# A helical minibinder against a SUF system NifU family protein

The target was a SUF system NifU family Fe-S cluster assembly protein from Chloroflexota, possibly a single domain of it.

Target sequence: MGGMDDLYREQILEHHRTPHNFGQLAEPTISVDGRNPSCGDLITMQLQLDAEGLITDVAFSGRGCAISQASASLLTDELRGKRAEEITALGSPYVMELLGVEVGPSRIHCALLGLETTQKALATWRSKS

Starting binder, 63 residues: PTEAEIKIRRLMRLHPWAVRRIRRKYAARGGSSPRDRREMREELVALFELFAAELRKILRAAQ

Structure prediction before any mutation:
Amino acid sequence: MGGMDDLYREQILEHHRTPHNFGQLAEPTISVDGRNPSCGDLITMQLQLDAEGLITDVAFSGRGCAISQASASLLTDELRGKRAEEITALGSPYVMELLGVEVGPSRIHCALLGLETTQKALATWRSKS
Amino acid sequence: PTEAEIKIRRLMRLHPWAVRRIRRKYAARGGSSPRDRREMREELVALFELFAAELRKILRAAQ
């Protein structure tokens, strides 16, 4: 098991250094900030949704620890083509499978920041629809 | 998606990344000696074996 753990850790470091989907959308359907008050991590999640709640594009930006940035980078690769309700239904087990390594209690909020911010964005979008 | 489907998709995404990591390691060393090519091939075989074992574990747990 140690070999798989090492690979997941190296992938986390790469996603932190060179994040996927990092930046801004030109005219996002919704843009929401999320903050982890425990460590000061800040992320902005931007989504493009069609009228039926299909996610057609995504970007994120911000600053934070390797876990929060890598988690957002990995998550955003999974969002295109998904419906809002699919993402709303996700929880911490999904994020832990994306990361592939154990995350200690002090890092759980870091790991979940991207998902929780995305879900906040979807809830905000839904309230305006 | 199911837990098994998530794990398989993640593993399939990780594998090409892991292959590229091995190739970059040997490219940084100059990469072309017979020893380097042999060592790289051995690491690639070990990677395939590790991934095959992990895939079997996922499939067993899904039954």

All structures and outcomes described here were computed, with no laboratory measurement.

The site was mostly helical. On the target, G3, M4, L7 and Y8 offered a largely nonpolar surface, followed by the polar E10, Q11 and E14. A second target patch included the acidic E78 and E97, along with Y94, L98 and the loop residue G100. The binder's first helix reached both regions, while its second covered target G3, M4 and L7.

Each variant was compared with the working design, the best binder up to that point, and its mutations were kept only if it did better.

## R24A+F51K

The binder carrying R24A+F51K was predicted to bind more weakly than the starting design. In its first helix, R24 had formed a salt bridge with target E14, and in its second, F51 had rested against target M4 and L7. Neither replacement held a steady contact. Alanine cannot pair with a carboxylate, and lysine is poorly suited to a nonpolar patch, so either mutation could have been responsible.

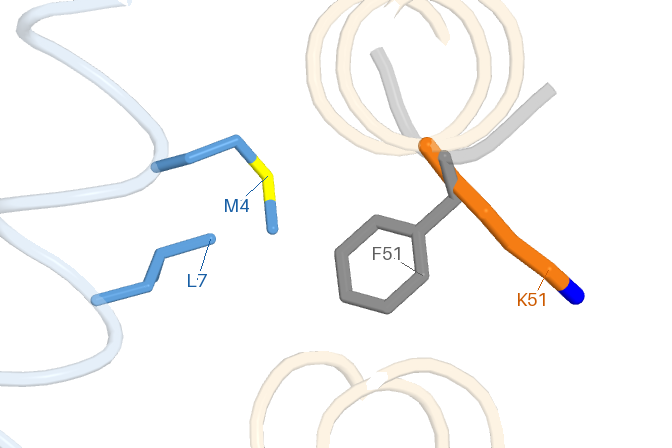
F51K beside target M4 and L7, with the old side chain in gray, the new one in orange and target residues in blue. In every panel, a dashed line is a polar contact in that particular model; a bond that most other predictions lack is treated as absent in the text.

## K7R+L14R

The K7R+L14R variant's predicted binding fell far short of the working design's. Binder K7 had touched target E97, and binder L14 had lain against target Y8 and Q11, but the variant could not be placed reliably. Since K7R conserved the charge, the likelier cause was a long, charged arginine in the space that leucine had filled.

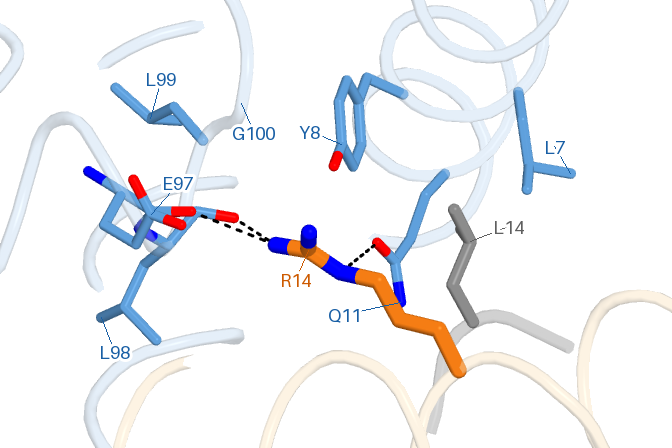
L14R among target residues including L7, Y8, Q11 and L98.

## R10E+L14V

With R10E+L14V, the complex was predicted to form less readily. Binder R10 had hydrogen-bonded to target Q11 and the backbone of target L98. Glutamate made neither bond and lay against target L98 and the like-charged E97. The shorter valine at binder position 14 kept target Y8 but lost Q11. Binder I6 also left target Y94, and binder R9 lost its salt bridge to target E78, so the cost may have been spread widely.

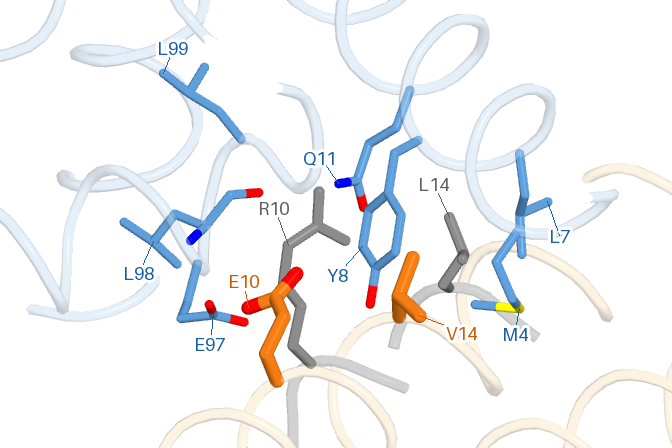
R10E+L14V with target residues including Y8, Q11, E97 and L98.

## M12A+R20D

The binder carrying M12A+R20D was predicted to bind more strongly and became the working design. Neither first-helix position had a steady target contact before or after, so the changes lay elsewhere. Binder R10 gained a hydrogen bond to the backbone of target G100, while binder L11 and R13 met target M4 and L98, respectively. Binder E3 no longer sat near the like charge of target E97, although binder I6 and K7 lost contact with target Y94 and E97, respectively. A small shift in seating may have helped, but the contacts did not reveal how the mutations produced it.

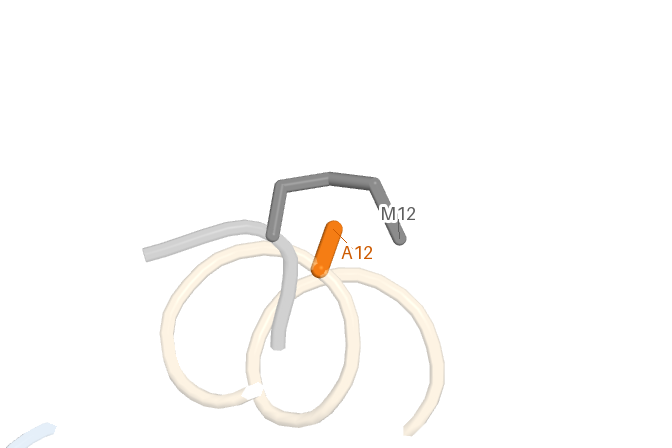
M12A, with no target residue close enough to be drawn.

## R10W+W17L

In predicted binding, the R10W+W17L variant greatly underperformed the working design, and no dependable arrangement of the complex emerged. Binder W17 had spread across target L7, E10, Q11 and E14, hydrogen-bonding to the last. Leucine offers neither that broad face nor a donor. Tryptophan at binder position 10 may also have been too bulky beside target E97 and G100.

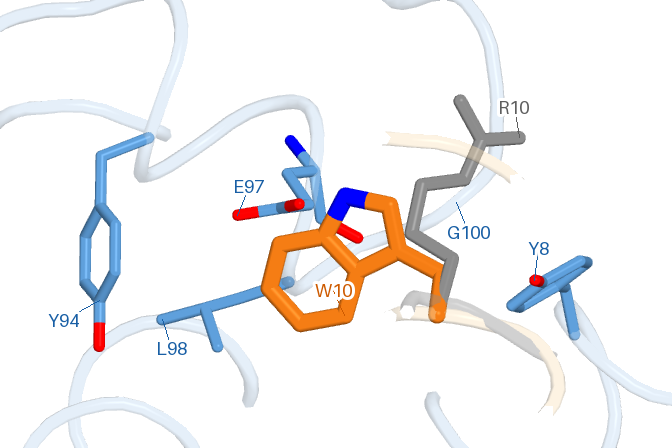
R10W laid onto the earlier design's pose, near target Y8, Y94, E97, L98 and G100.

## L14E+E54K

With L14E+E54K, the complex was predicted to form far less readily, and its geometry was uncertain. Binder L14 had nestled among target L7, Y8 and Q11, where a carboxylate would probably be costly to bury. E54K also reversed the charge of a second-helix residue that had leaned on target M4.

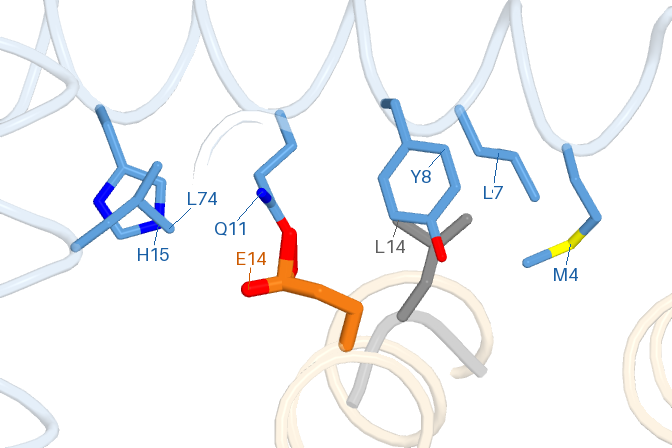
L14E with target residues including M4, L7, Y8 and Q11.

## R9N+L50H

The binder carrying R9N+L50H was expected to bind much more weakly than the working design. Binder R9 had only grazed target E97, and asparagine made no lasting contact. Binder L50 had covered target G3 and M4, whereas histidine kept only M4. Binder F51, L11 and R10 lost their respective contacts with target L7, M4 and G100, though R10 gained target Y8. The more polar histidine may have unsettled the packing around it.

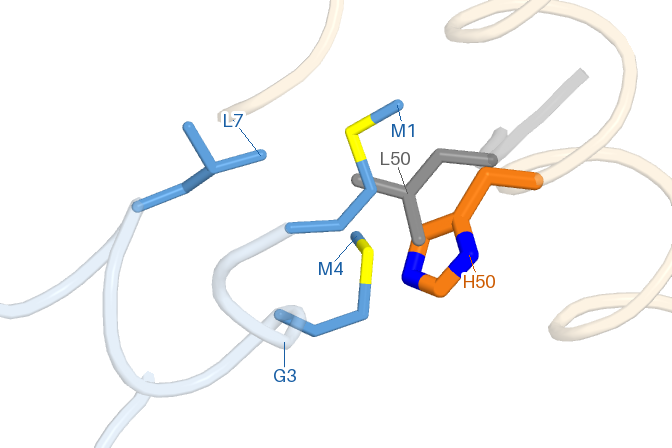
L50H beside target M1, G3, M4 and L7.

## I6T+L47F

The I6T+L47F variant's predicted binding fell below the working design's. Threonine preserved the contact of binder I6 with target E97. In the second helix, phenylalanine settled against target L7, which L47 had only brushed, but binder F51 lost both target M4 and L7. The new ring may have displaced its neighbor one helical turn away.

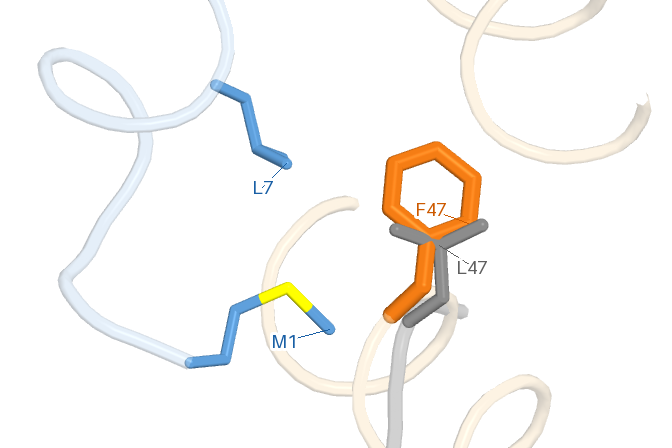
L47F beside target M1 and L7.

## R10K+E54W

With R10K+E54W, the modelled complex formed much less readily, and the binder had no clear placement. Lysine kept the charge of binder R10 but may not have reproduced its fit against target E97 and the G100 backbone. Alternatively, tryptophan may have crowded target M4, where binder E54 had rested.

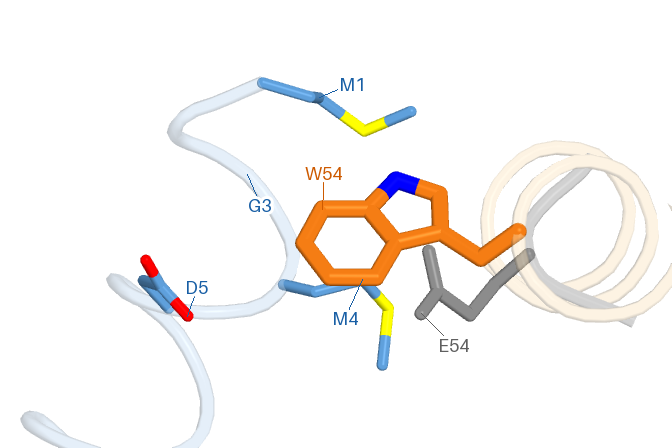
E54W laid onto the earlier design's pose, near target M1, G3, M4 and D5.

## I6Q+W17R

The binder carrying I6Q+W17R was predicted to bind far more weakly, with no trustworthy bound structure. I6Q put a polar amide where isoleucine had touched target E97. Arginine at binder position 17 could in principle have paired with target E10 or E14, but it probably made a poor substitute for an indole lying across target L7 and Q11.

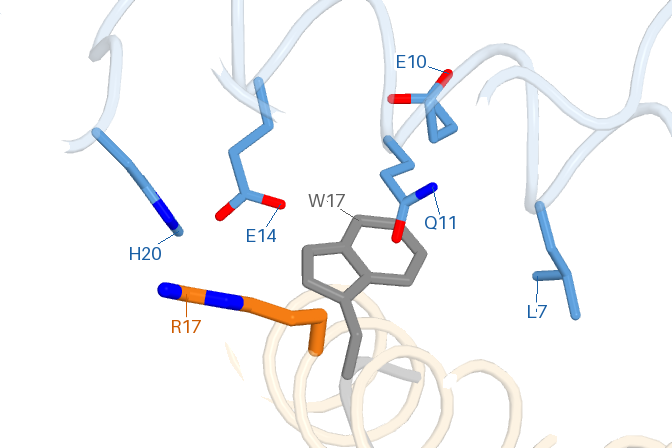
W17R with target L7, E10, Q11, E14 and H20.

## L47F+L50M

The L47F+L50M variant's computed binding lagged far behind the working design's. Methionine retained target G3 and M4, and phenylalanine engaged target L7. Binder R9, L11 and L14 even gained contacts with target E97, Y8 and M4, respectively. However, binder L14 lost target Q11, and binder F51 again lost target M4 and L7. That repetition suggested competition between the two phenylalanines, although the contacts did not clearly explain the size of the drop.

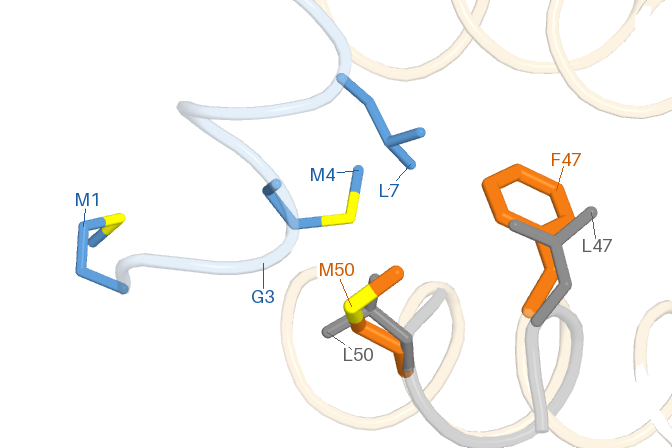
L47F+L50M beside target M1, G3, M4 and L7.

## R13H+L50H

With R13H+L50H, the complex was expected to form far less readily. Histidine at binder position 13 still touched target E97 and L98, but this mostly neutral side chain lacked arginine's salt bridge to E97. As in the earlier L50H variant, binder position 50 lost target G3, F51 lost target L7, and R10 lost its bond to target G100. New contacts with target Y8 and E97 apparently did not compensate.

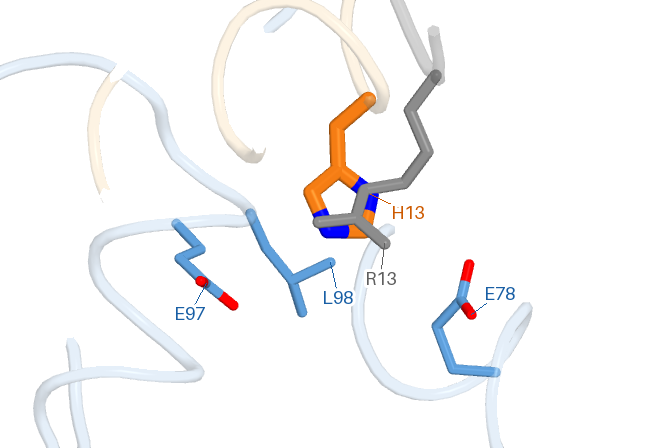
R13H beside target E78, E97 and L98.

## A18G+F51L

The binder carrying A18G+F51L was predicted to bind more weakly than the working design. Both mutations withdrew nonpolar surface from target L7: glycine lost the contact made by the first-helix alanine, and leucine reached only target M4. Glycine may also have made the helix less stable.

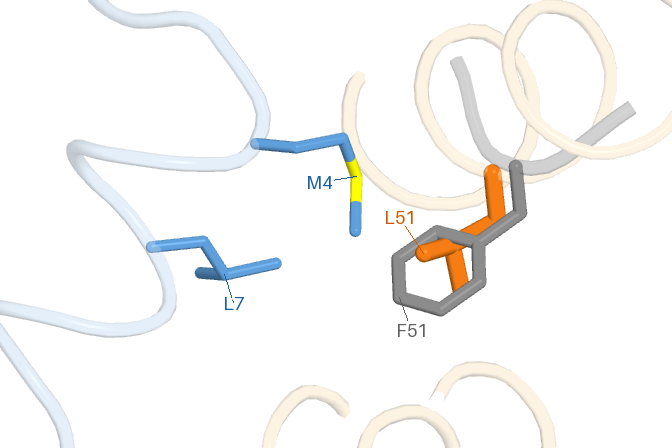
F51L beside target M4 and L7.

## L47V+L50A

In predicted binding, the L47V+L50A variant underperformed the working design. The binder's leucines had skimmed target L7 and covered target G3 and M4, but neither smaller residue kept a steady contact. Binder R10 also exchanged its bond to target G100 for packing against target Y8. Shorter side chains probably left the nonpolar patch less well covered.

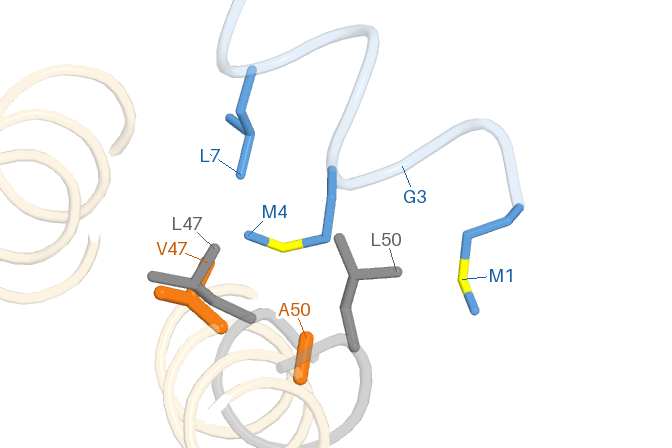
L47V+L50A beside target M1, G3, M4 and L7.

## R10Q+S32G

With R10Q+S32G, the complex was predicted to form more readily, and this variant became the working design. Glutamine still lay against target E97 but hydrogen-bonded to that residue's backbone, whereas arginine had reached target G100. Binder L11 lost target M4. Binder position 32, in a loop, had no steady target contact as either serine or glycine. The shorter amide may have suited the nearby backbone, but a contribution from the more flexible loop could not be excluded.

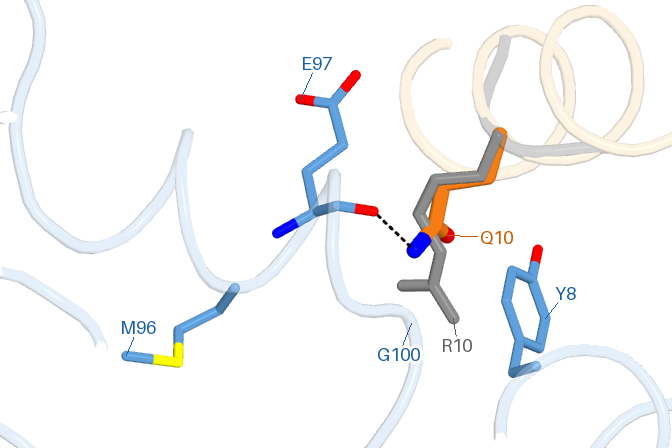
R10Q with target Y8, M96, E97 and G100.

## L14I+E54L

The binder carrying L14I+E54L was predicted to bind much more weakly than the new working design and could not be positioned with confidence. Isoleucine branches closer to the backbone than leucine and may have fitted poorly among target L7, Y8 and Q11. E54L removed a charge beside target M4 and could equally have been responsible.

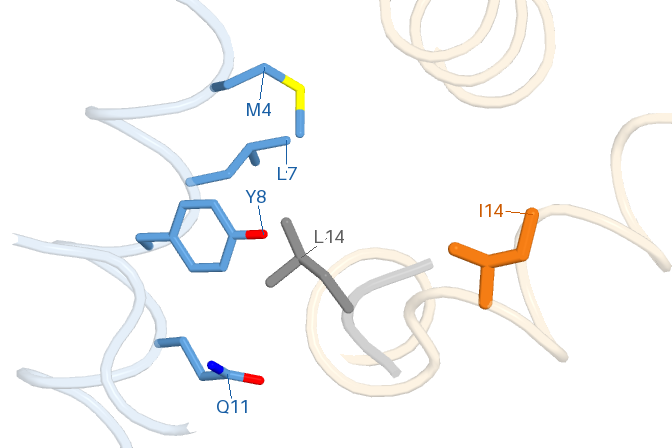
L14I laid onto the earlier design's pose, near target M4, L7, Y8 and Q11.

## The resulting design

The best design carried R10Q+M12A+R20D+S32G. Its interface was modelled with confidence, and its predicted binding was far better than that of the starting binder.

Final sequence: PTEAEIKIRQLARLHPWAVDRIRRKYAARGGGSPRDRREMREELVALFELFAAELRKILRAAQ

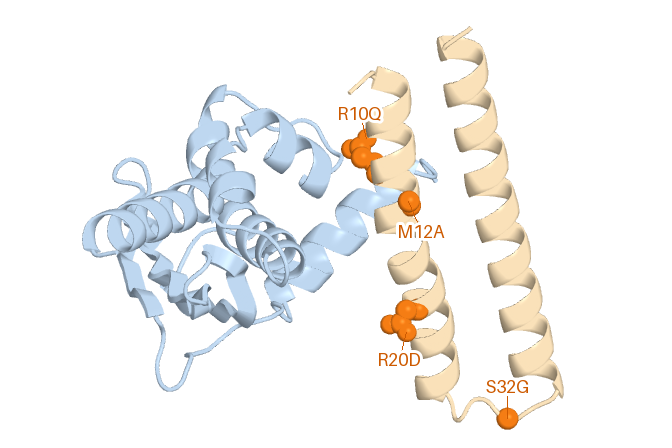
The whole final complex, with the target in pale blue, the binder in pale orange and the side chains changed by R10Q+M12A+R20D+S32G as orange spheres.

## What the target wanted from a binder

Because mutations always came in pairs, preferences at single positions remained inferences. The predictions favored a closely fitted nonpolar core: binder L14 among target L7, Y8 and Q11, binder W17 spanning target L7 to E14, and binder L50 and F51 over target G3, M4 and L7. Binder E54 bordered target M4, and every variant that replaced it fared much worse.

Around that core, the favored design paired arginines with acids: binder R9 with target E97, R13 with target E78 and E97, R21 with target E10, and R24 with target E14. Binder I6 rested against target E97, and a glutamine at binder position 10 bonded to its backbone. Both improvements included mutations without steady target contacts, so such positions also deserved attention.

The predictions argued against variants with charge at binder positions 14, 17 or 51, β-branching at 14, smaller side chains at 17, 18, 50 or 51, histidine at 13 or 50, or a phenylalanine at 47 that reached target L7 at the apparent expense of binder F51.